# Reshaping a nanobody against a helix-turn-helix protein

A lone arginine stands among the acidic and hydrophobic side chains of this mostly helical site. It belongs to the target, a helix-turn-helix conjugative transposon-like domain-containing protein from Thermohalobacteraceae.

Target sequence, possibly a single domain: MDDKLIKELFQSAKKGNEKALEQLLIIFNPIIYKNSYINGEFDEDCYQELRIKLIDCIKNFKFNGITSVYDYLNI

Starting nanobody: QVQLVESGGGLVQSGDSLRLSCTASGRINSSTIMGWYRQAPGKRRELVADINNFGVILYADSVKGRFTISRDNTKDTVYLQMNSLKPEDTAVYYCNAFLVLTVRRYWGKGTQVTVSS

Structure prediction before any mutation:
């Protein structure tokens, strides 16, 4: 995914654009799911917490590339 | 408050199909992710599938190709078509709504699906 597109979505979501927020959740959902396994088993609490933390990241974190988002999520 | 009501569970044979429905009552906004989770006896609750308002879907690997989630936004209803059912699919199936804007989650009471061999 292009960093420029994700940066624009982050900025728009920060300003309250609901569609931009939903697009970011769509973009990151597969990696969040893959990172929700603990000891080889799906962990629902982890999955839910990562989605919530992504929303927090969008609201409170200055975007500095996709890897900085992964660092915020600790994934 | 949002209430979620599941229906369509039951006892079936291995290889059969079932269709689950979940209808939301109360205030659902346009930024809601609807989903199905399941919990088998002695196991943790796991994601089966979720679907956003745009129709973008994620499936758990264990159900890919056998289950289909769909959504009717005019009825605030989400469906789970379960084909080629296996005894391992035996679980209570829970509907979930995740309200993205308020970061609130709602769960249904669940519907039992039992697949005998």

All structures and binding outcomes here are computed, and none has been tested experimentally. Numbering is sequential along each chain, not an antibody scheme. Target residues are labelled as such, and all others are the nanobody's. Each mutant is compared with the parent sequence, the best design so far, which changes only where stated.

## Mutant 1

Problem: Are Ser30 to Asn and Leu58 to Gln together positive, negative or null for affinity?

Solution: Strongly negative, by prediction. Ser30 only grazes the target, while Leu58 in CDR2 rests against target Asn29 and Tyr33. The mutant has no reliable pose, perhaps because polar glutamine replaces that hydrophobic contact poorly.

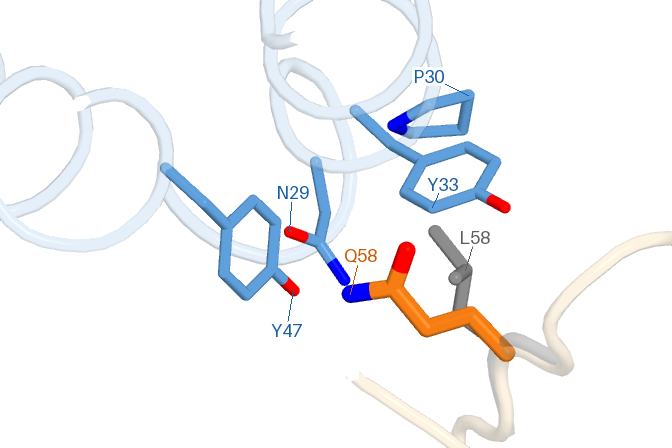
Leu58 to Gln, overlaid on the parent pose by target Asn29 and Tyr33, with the old side chain gray, the new orange and the target blue. Only one of the repeated predictions is pictured each time, with dashes for its possible hydrogen bonds; a bond that most other predictions lack is treated as absent in the text.

## Mutant 2

Problem: Would adopting Leu58 to Ala and Arg105 to Ser improve the binder?

Solution: No, a large setback is predicted. The shorter side chains give up packing on target Asn29, Tyr33 and Gln48. The nanobody shifts, and framework Arg44 loses its salt bridge to target Asp43.

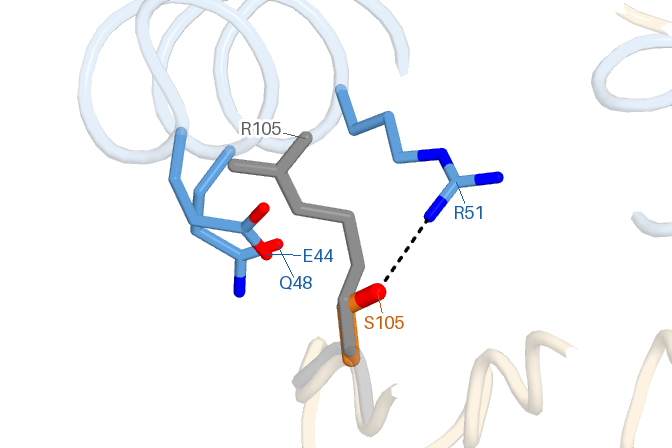
Arg105 to Ser near target Glu44 and Gln48, with the parent overlaid on the new pose.

## Mutant 3

Problem: Do Ser31 to Arg and Asp50 to Tyr disrupt association?

Solution: Yes, severe disruption is expected. Ser31 in CDR1 hydrogen-bonds to target Glu22, and Asp50 in CDR2 engages target Tyr47 and Arg51. The bulkier replacements yield no dependable pose, possibly through crowding.

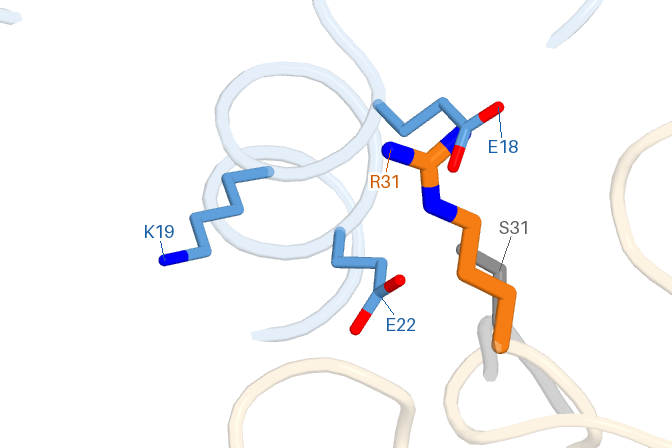
Ser31 to Arg, overlaid on the parent pose by target Glu18 and Glu22.

## Mutant 4

Problem: Is the mutant with Ser31 to Leu and Asn52 to Asp predicted to bind better?

Solution: No, far worse, with no convincing pose. Leucine cannot keep serine's hydrogen bond to target Glu22, and aspartate would put a charge against hydrophobic target Ile26. Either could be responsible.

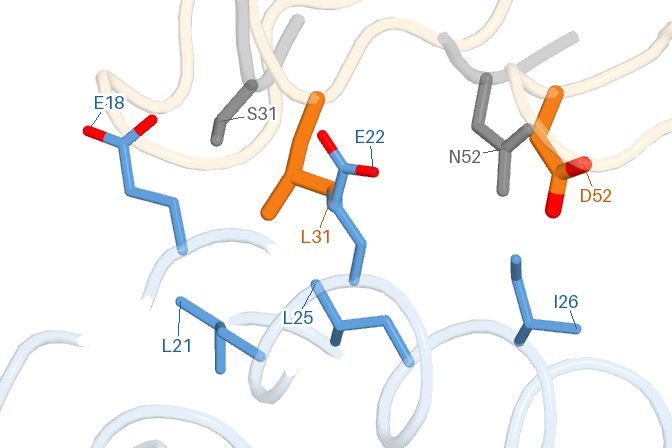
Ser31 to Leu and Asn52 to Asp near target Glu22 and Ile26.

## Mutant 5

Problem: Do Ser30 to Ile and Leu101 to Tyr strengthen or weaken the complex?

Solution: They weaken it in the model. Position 30 stays peripheral, while Tyr101 in CDR3 keeps leucine's contact with target Glu18 and adds target Leu21. These contacts do not explain the decline.

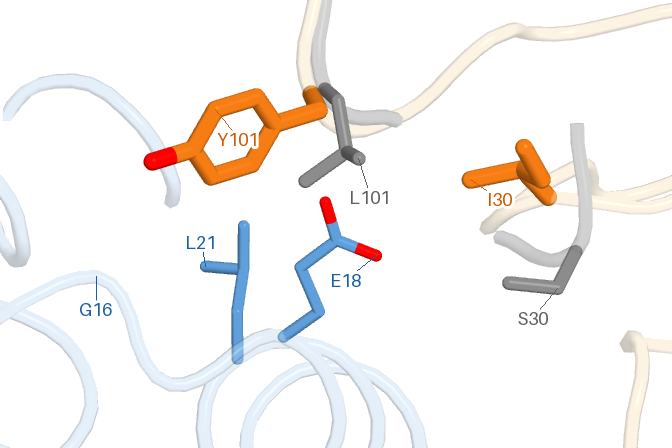
Leu101 to Tyr and Ser30 to Ile near target Glu18 and Leu21.

## Mutant 6

Problem: Is Phe98 to Asp positive, negative or null for affinity?

Solution: Predicted to be strongly negative. The CDR3 ring lies against target Arg51, Ile52 and Ile55. Aspartate instead forms a salt bridge with that arginine, but the pose moves and framework contacts with target Glu44 disappear. Charge pairing seems a poor exchange for broad packing.

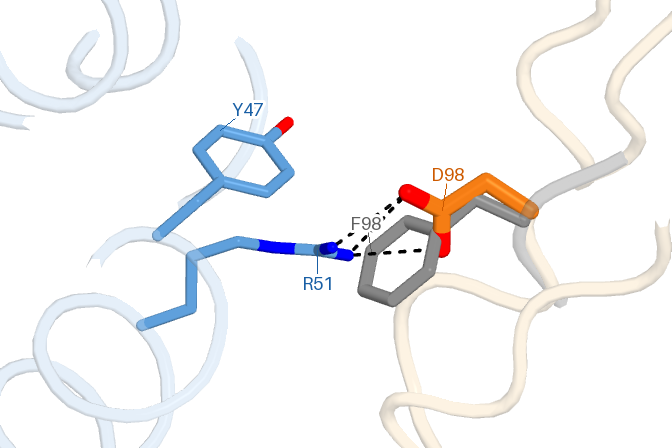
Phe98 to Asp near target Tyr47 and Arg51, with the parent overlaid on the new pose.

## Mutant 7

Problem: Would Asn96 to Tyr with Leu101 to Ala improve on the parent sequence?

Solution: No, it is a computed setback. Tyr96 packs against and hydrogen-bonds to target Gln48, which asparagine hardly reaches, and Ala101 still meets target Glu18. The contacts offer no clear cause.

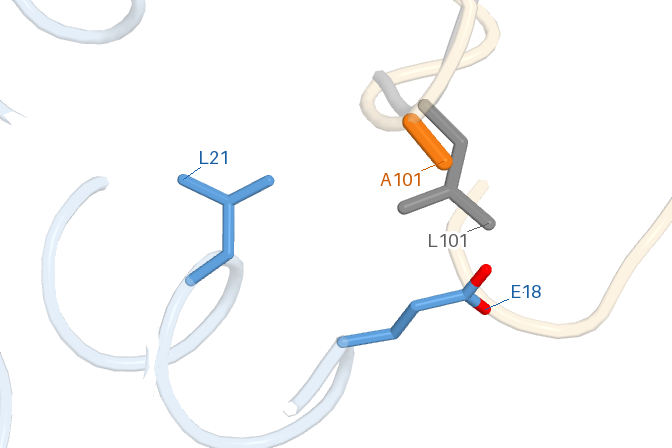
Leu101 to Ala beside target Glu18 and Leu21.

## Mutant 8

Problem: Does Asp50 to Thr disrupt association?

Solution: Yes, modelled association suffers badly, and no trustworthy pose emerges. Aspartate hydrogen-bonds to target Tyr47 and forms a salt bridge with target Arg51. Neutral threonine cannot supply that bridge, on which this parent sequence may depend.

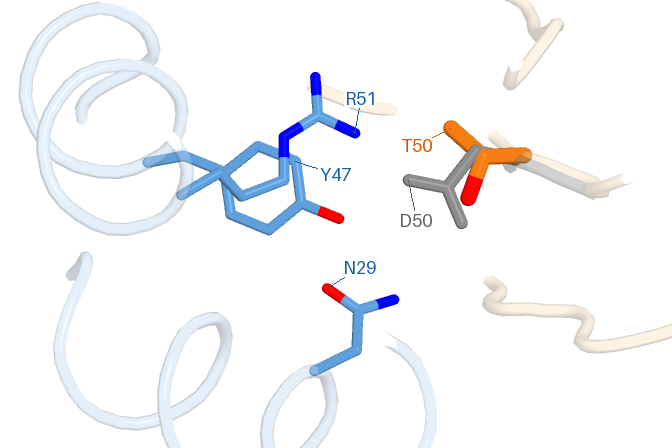
Asp50 to Thr, overlaid on the parent pose by target Asn29, Tyr47 and Arg51.

## Mutant 9

Problem: Do Asn52 to Ser and Arg105 to Asn make a better predicted binder?

Solution: Yes, predicted better, and this becomes the parent sequence. Ser52 keeps the contact with target Ile26, while Asn105 trades packing on target Gln48 for a hydrogen bond. Neither can be credited alone. Meanwhile, Asp50 loses its salt bridge to target Arg51.

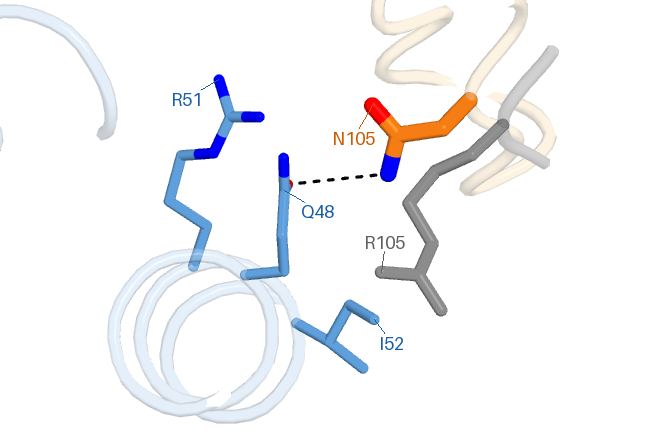
Arg105 to Asn beside target Gln48, Arg51 and Ile52.

## Mutant 10

Problem: Does Phe98 to Asp strengthen or weaken the new complex?

Solution: It is predicted to weaken it greatly, leaving no credible pose. The ring now covers target Arg51 and Ile55, and a second failure suggests that this patch needs nonpolar bulk.

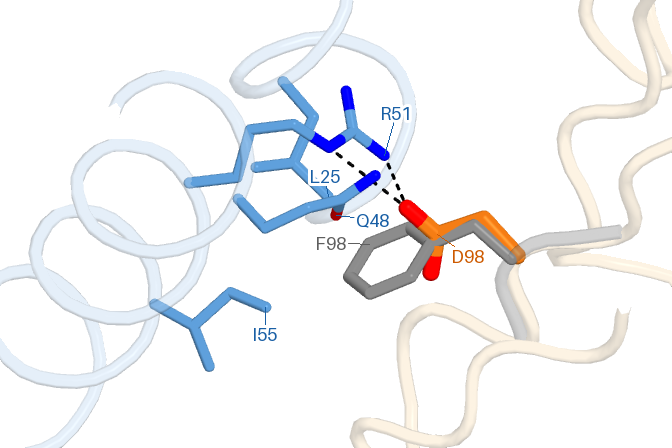
Phe98 to Asp among target Leu25, Arg51 and Ile55.

## Mutant 11

Problem: Is Asn53 to Ser positive, negative or null for affinity?

Solution: Positive, by prediction, and the substitution joins the parent sequence. This CDR2 position keeps its backbone hydrogen bond to target Glu22 and adds one from the side chain. The short hydroxyl probably sits well for donating to the carboxylate. Ile33 also settles against target Glu22 and Ile26.

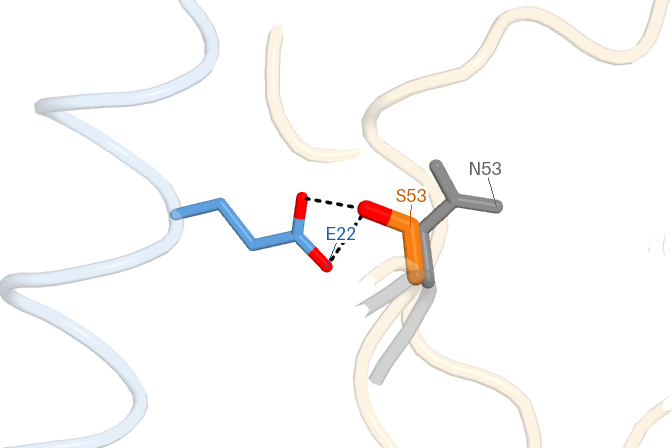
Asn53 to Ser beside target Glu22.

## Mutant 12

Problem: Would switching to Asp50 to Thr with Asn105 to Arg improve the binder?

Solution: Yes, an improvement is predicted, and both are carried forward. Thr50 keeps a hydrogen bond to target Asn29 but drops the one to target Tyr47. Restored Arg105 packs against target Gln48 and forms salt bridges with target Glu44 and Asp45, as Arg45 loses its own bridge.

Unlike in mutant 8, Asp50 has no salt bridge left to lose, which may be why threonine is now acceptable.

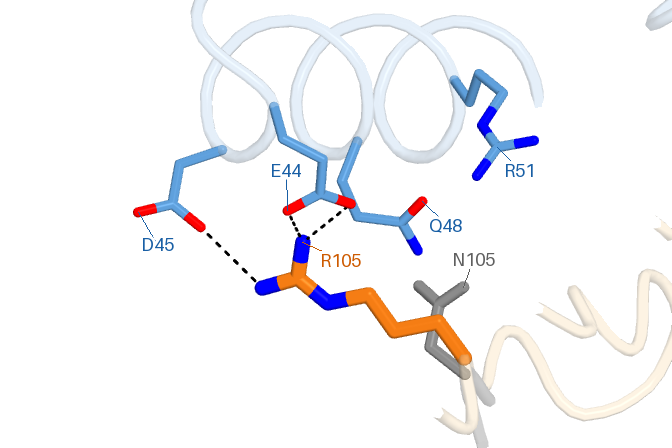
Asn105 to Arg near target Glu44, Asp45 and Gln48.

## Mutant 13

Problem: Do Val100 to Ile and Val103 to Leu disrupt association?

Solution: No, computed association is about the same. Position 100 still touches target Leu21, Glu22 and Leu25, and position 103 target Ile52 and Ile55. The larger CDR3 side chains find no new partners.

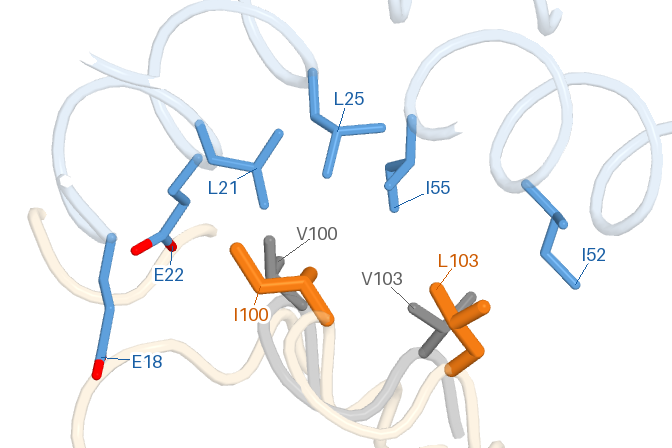
Val100 to Ile and Val103 to Leu near target Leu21, Leu25, Ile52 and Ile55.

## Mutant 14

Problem: Is the mutant with Ser30 to Thr and Ser31 to Thr predicted to bind better?

Solution: No, predicted comparable. Position 30 remains marginal. Thr31 loses serine's hydrogen bond to target Glu22 but still bonds to target Glu18, so a small hydroxyl side chain may suffice.

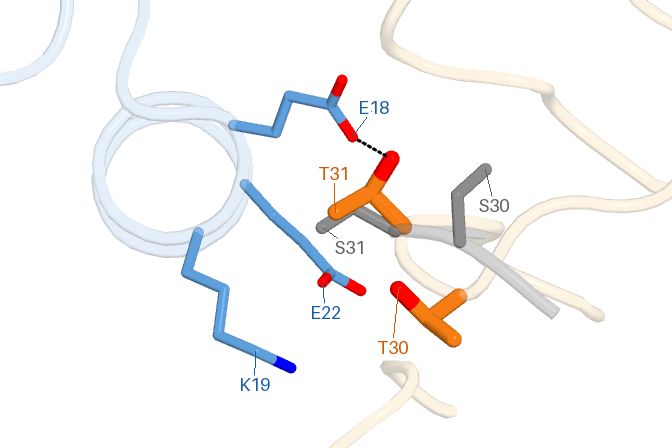
Ser31 to Thr and Ser30 to Thr near target Glu18, Lys19 and Glu22.

## Mutant 15

Problem: Do Ile33 to Val and Val100 to Pro strengthen or weaken the complex?

Solution: They are expected to weaken it sharply, and the pose becomes uncertain. Both original residues press on target Glu22 and Leu25. Valine shortens the reach of CDR1, while proline may distort the CDR3 backbone.

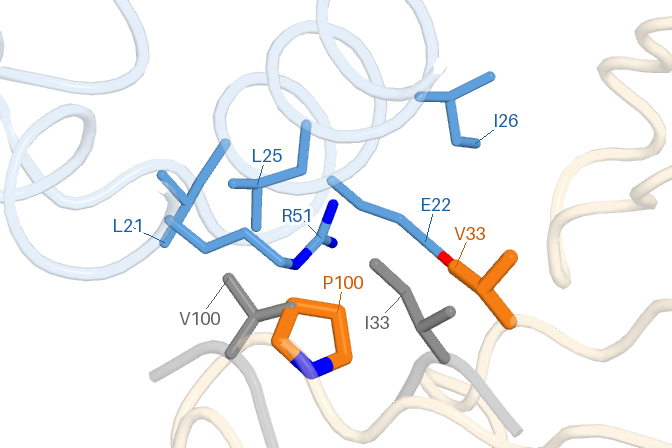
Val100 to Pro and Ile33 to Val near target Glu22, Leu25 and Ile26.

## Mutant 16

Problem: Are Ser31 to Arg and Ser53 to Asp together positive, negative or null for affinity?

Solution: Strongly negative in the model, with no reliable pose. Both serines hydrogen-bond to target Glu22. Aspartate would probably repel that carboxylate, and arginine may be too large despite its complementary charge.

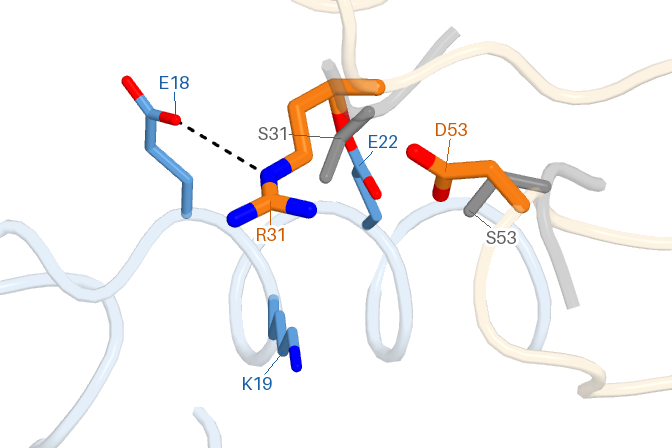
Ser31 to Arg and Ser53 to Asp near target Glu18 and Glu22.

## Mutant 17

Problem: Would Phe98 to Tyr with Arg105 to Val improve on the parent sequence?

Solution: No, a setback is predicted. Phe98 contacts target Leu25, Gln48, Arg51 and Ile55, whereas tyrosine retains only the arginine. Valine forfeits the salt bridges to target Glu44 and Asp45. Either loss could matter.

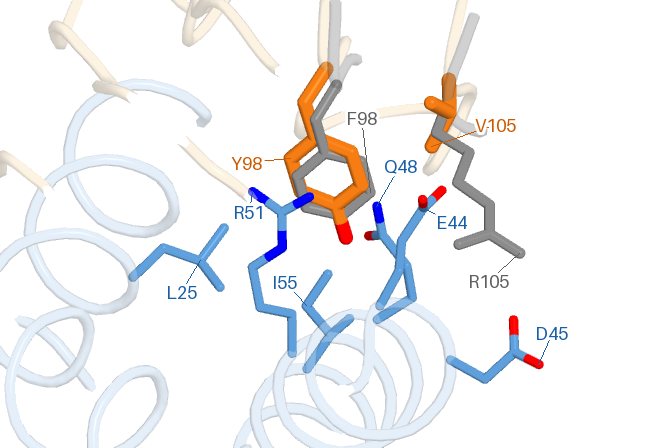
Phe98 to Tyr and Arg105 to Val near target Glu44, Asp45 and Arg51.

## Mutant 18

Problem: Does Val103 to Ala disrupt association?

Solution: No, predicted association is essentially unaffected. Packing on target Ile52 and Ile55 disappears, but a backbone hydrogen bond to target Gln48 forms and may compensate.

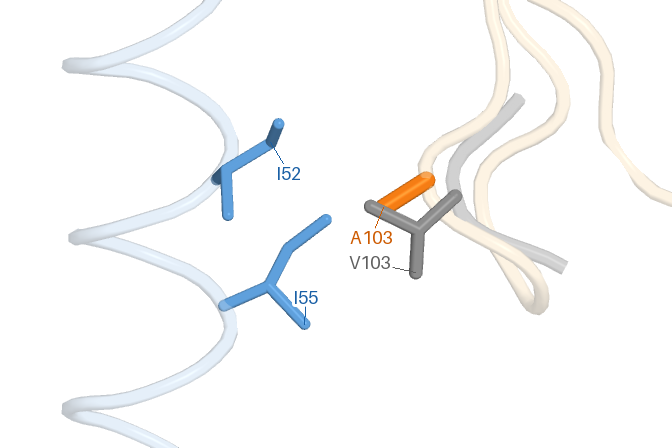
Val103 to Ala beside target Ile52 and Ile55.

## Mutant 19

Problem: Do Ser31 to Thr and Leu58 to Arg make a better predicted binder?

Solution: No, predicted far worse, without a dependable pose. Thr31 is tolerated in mutant 14, so suspicion falls on Arg58, which brings a long, charged chain where leucine fits against target Asn29, Pro30 and Tyr33.

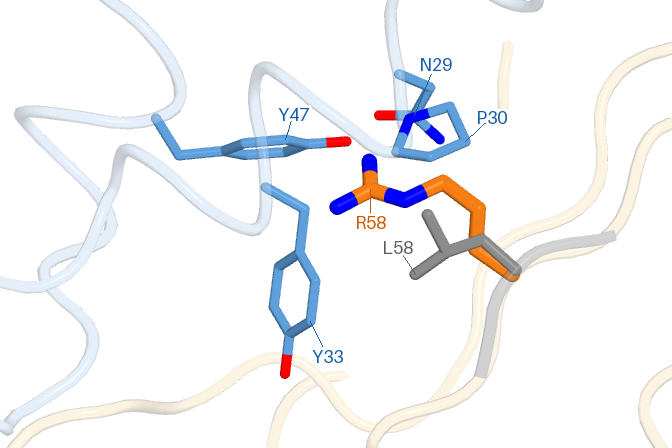
Leu58 to Arg, overlaid on the parent pose by target Asn29, Pro30 and Tyr33.

## What the target wants

The best design is mutant 12, predicted to bind far better than the start and modelled with a confident interface. Its net substitutions, all in CDR2, are Asp50 to Thr, Asn52 to Ser and Asn53 to Ser.

Final sequence: QVQLVESGGGLVQSGDSLRLSCTASGRINSSTIMGWYRQAPGKRRELVATISSFGVILYADSVKGRFTISRDNTKDTVYLQMNSLKPEDTAVYYCNAFLVLTVRRYWGKGTQVTVSS

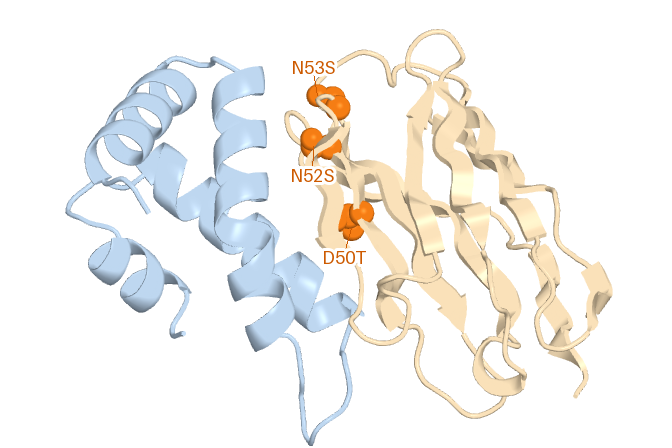
The final complex, with the target pale blue, the nanobody pale orange and side chains that differ from the start as orange spheres.

The predictions favor small hydroxyl side chains at nanobody positions 31 and 53, facing target Glu18 and Glu22. They favor hydrophobic packing from Phe98 against target Leu25, Arg51 and Ile55, and probably from Leu58 against target Pro30 and Tyr33, with Ile33 and Val100 also covering target Leu25.

The preferred combination includes Ser52 against target Ile26, Thr50 bonded to target Asn29 and Arg105 paired with target Glu44 and Asp45. Context matters, since threonine at position 50 fares badly in the starting sequence. Position 103 accepts both larger and smaller aliphatic residues.

The predictions argue most clearly against aspartate at 98. Paired substitutions also caution against bulk at 31, negative charge at 52 or 53, proline at 100, and tiny, polar or charged replacements for Leu58.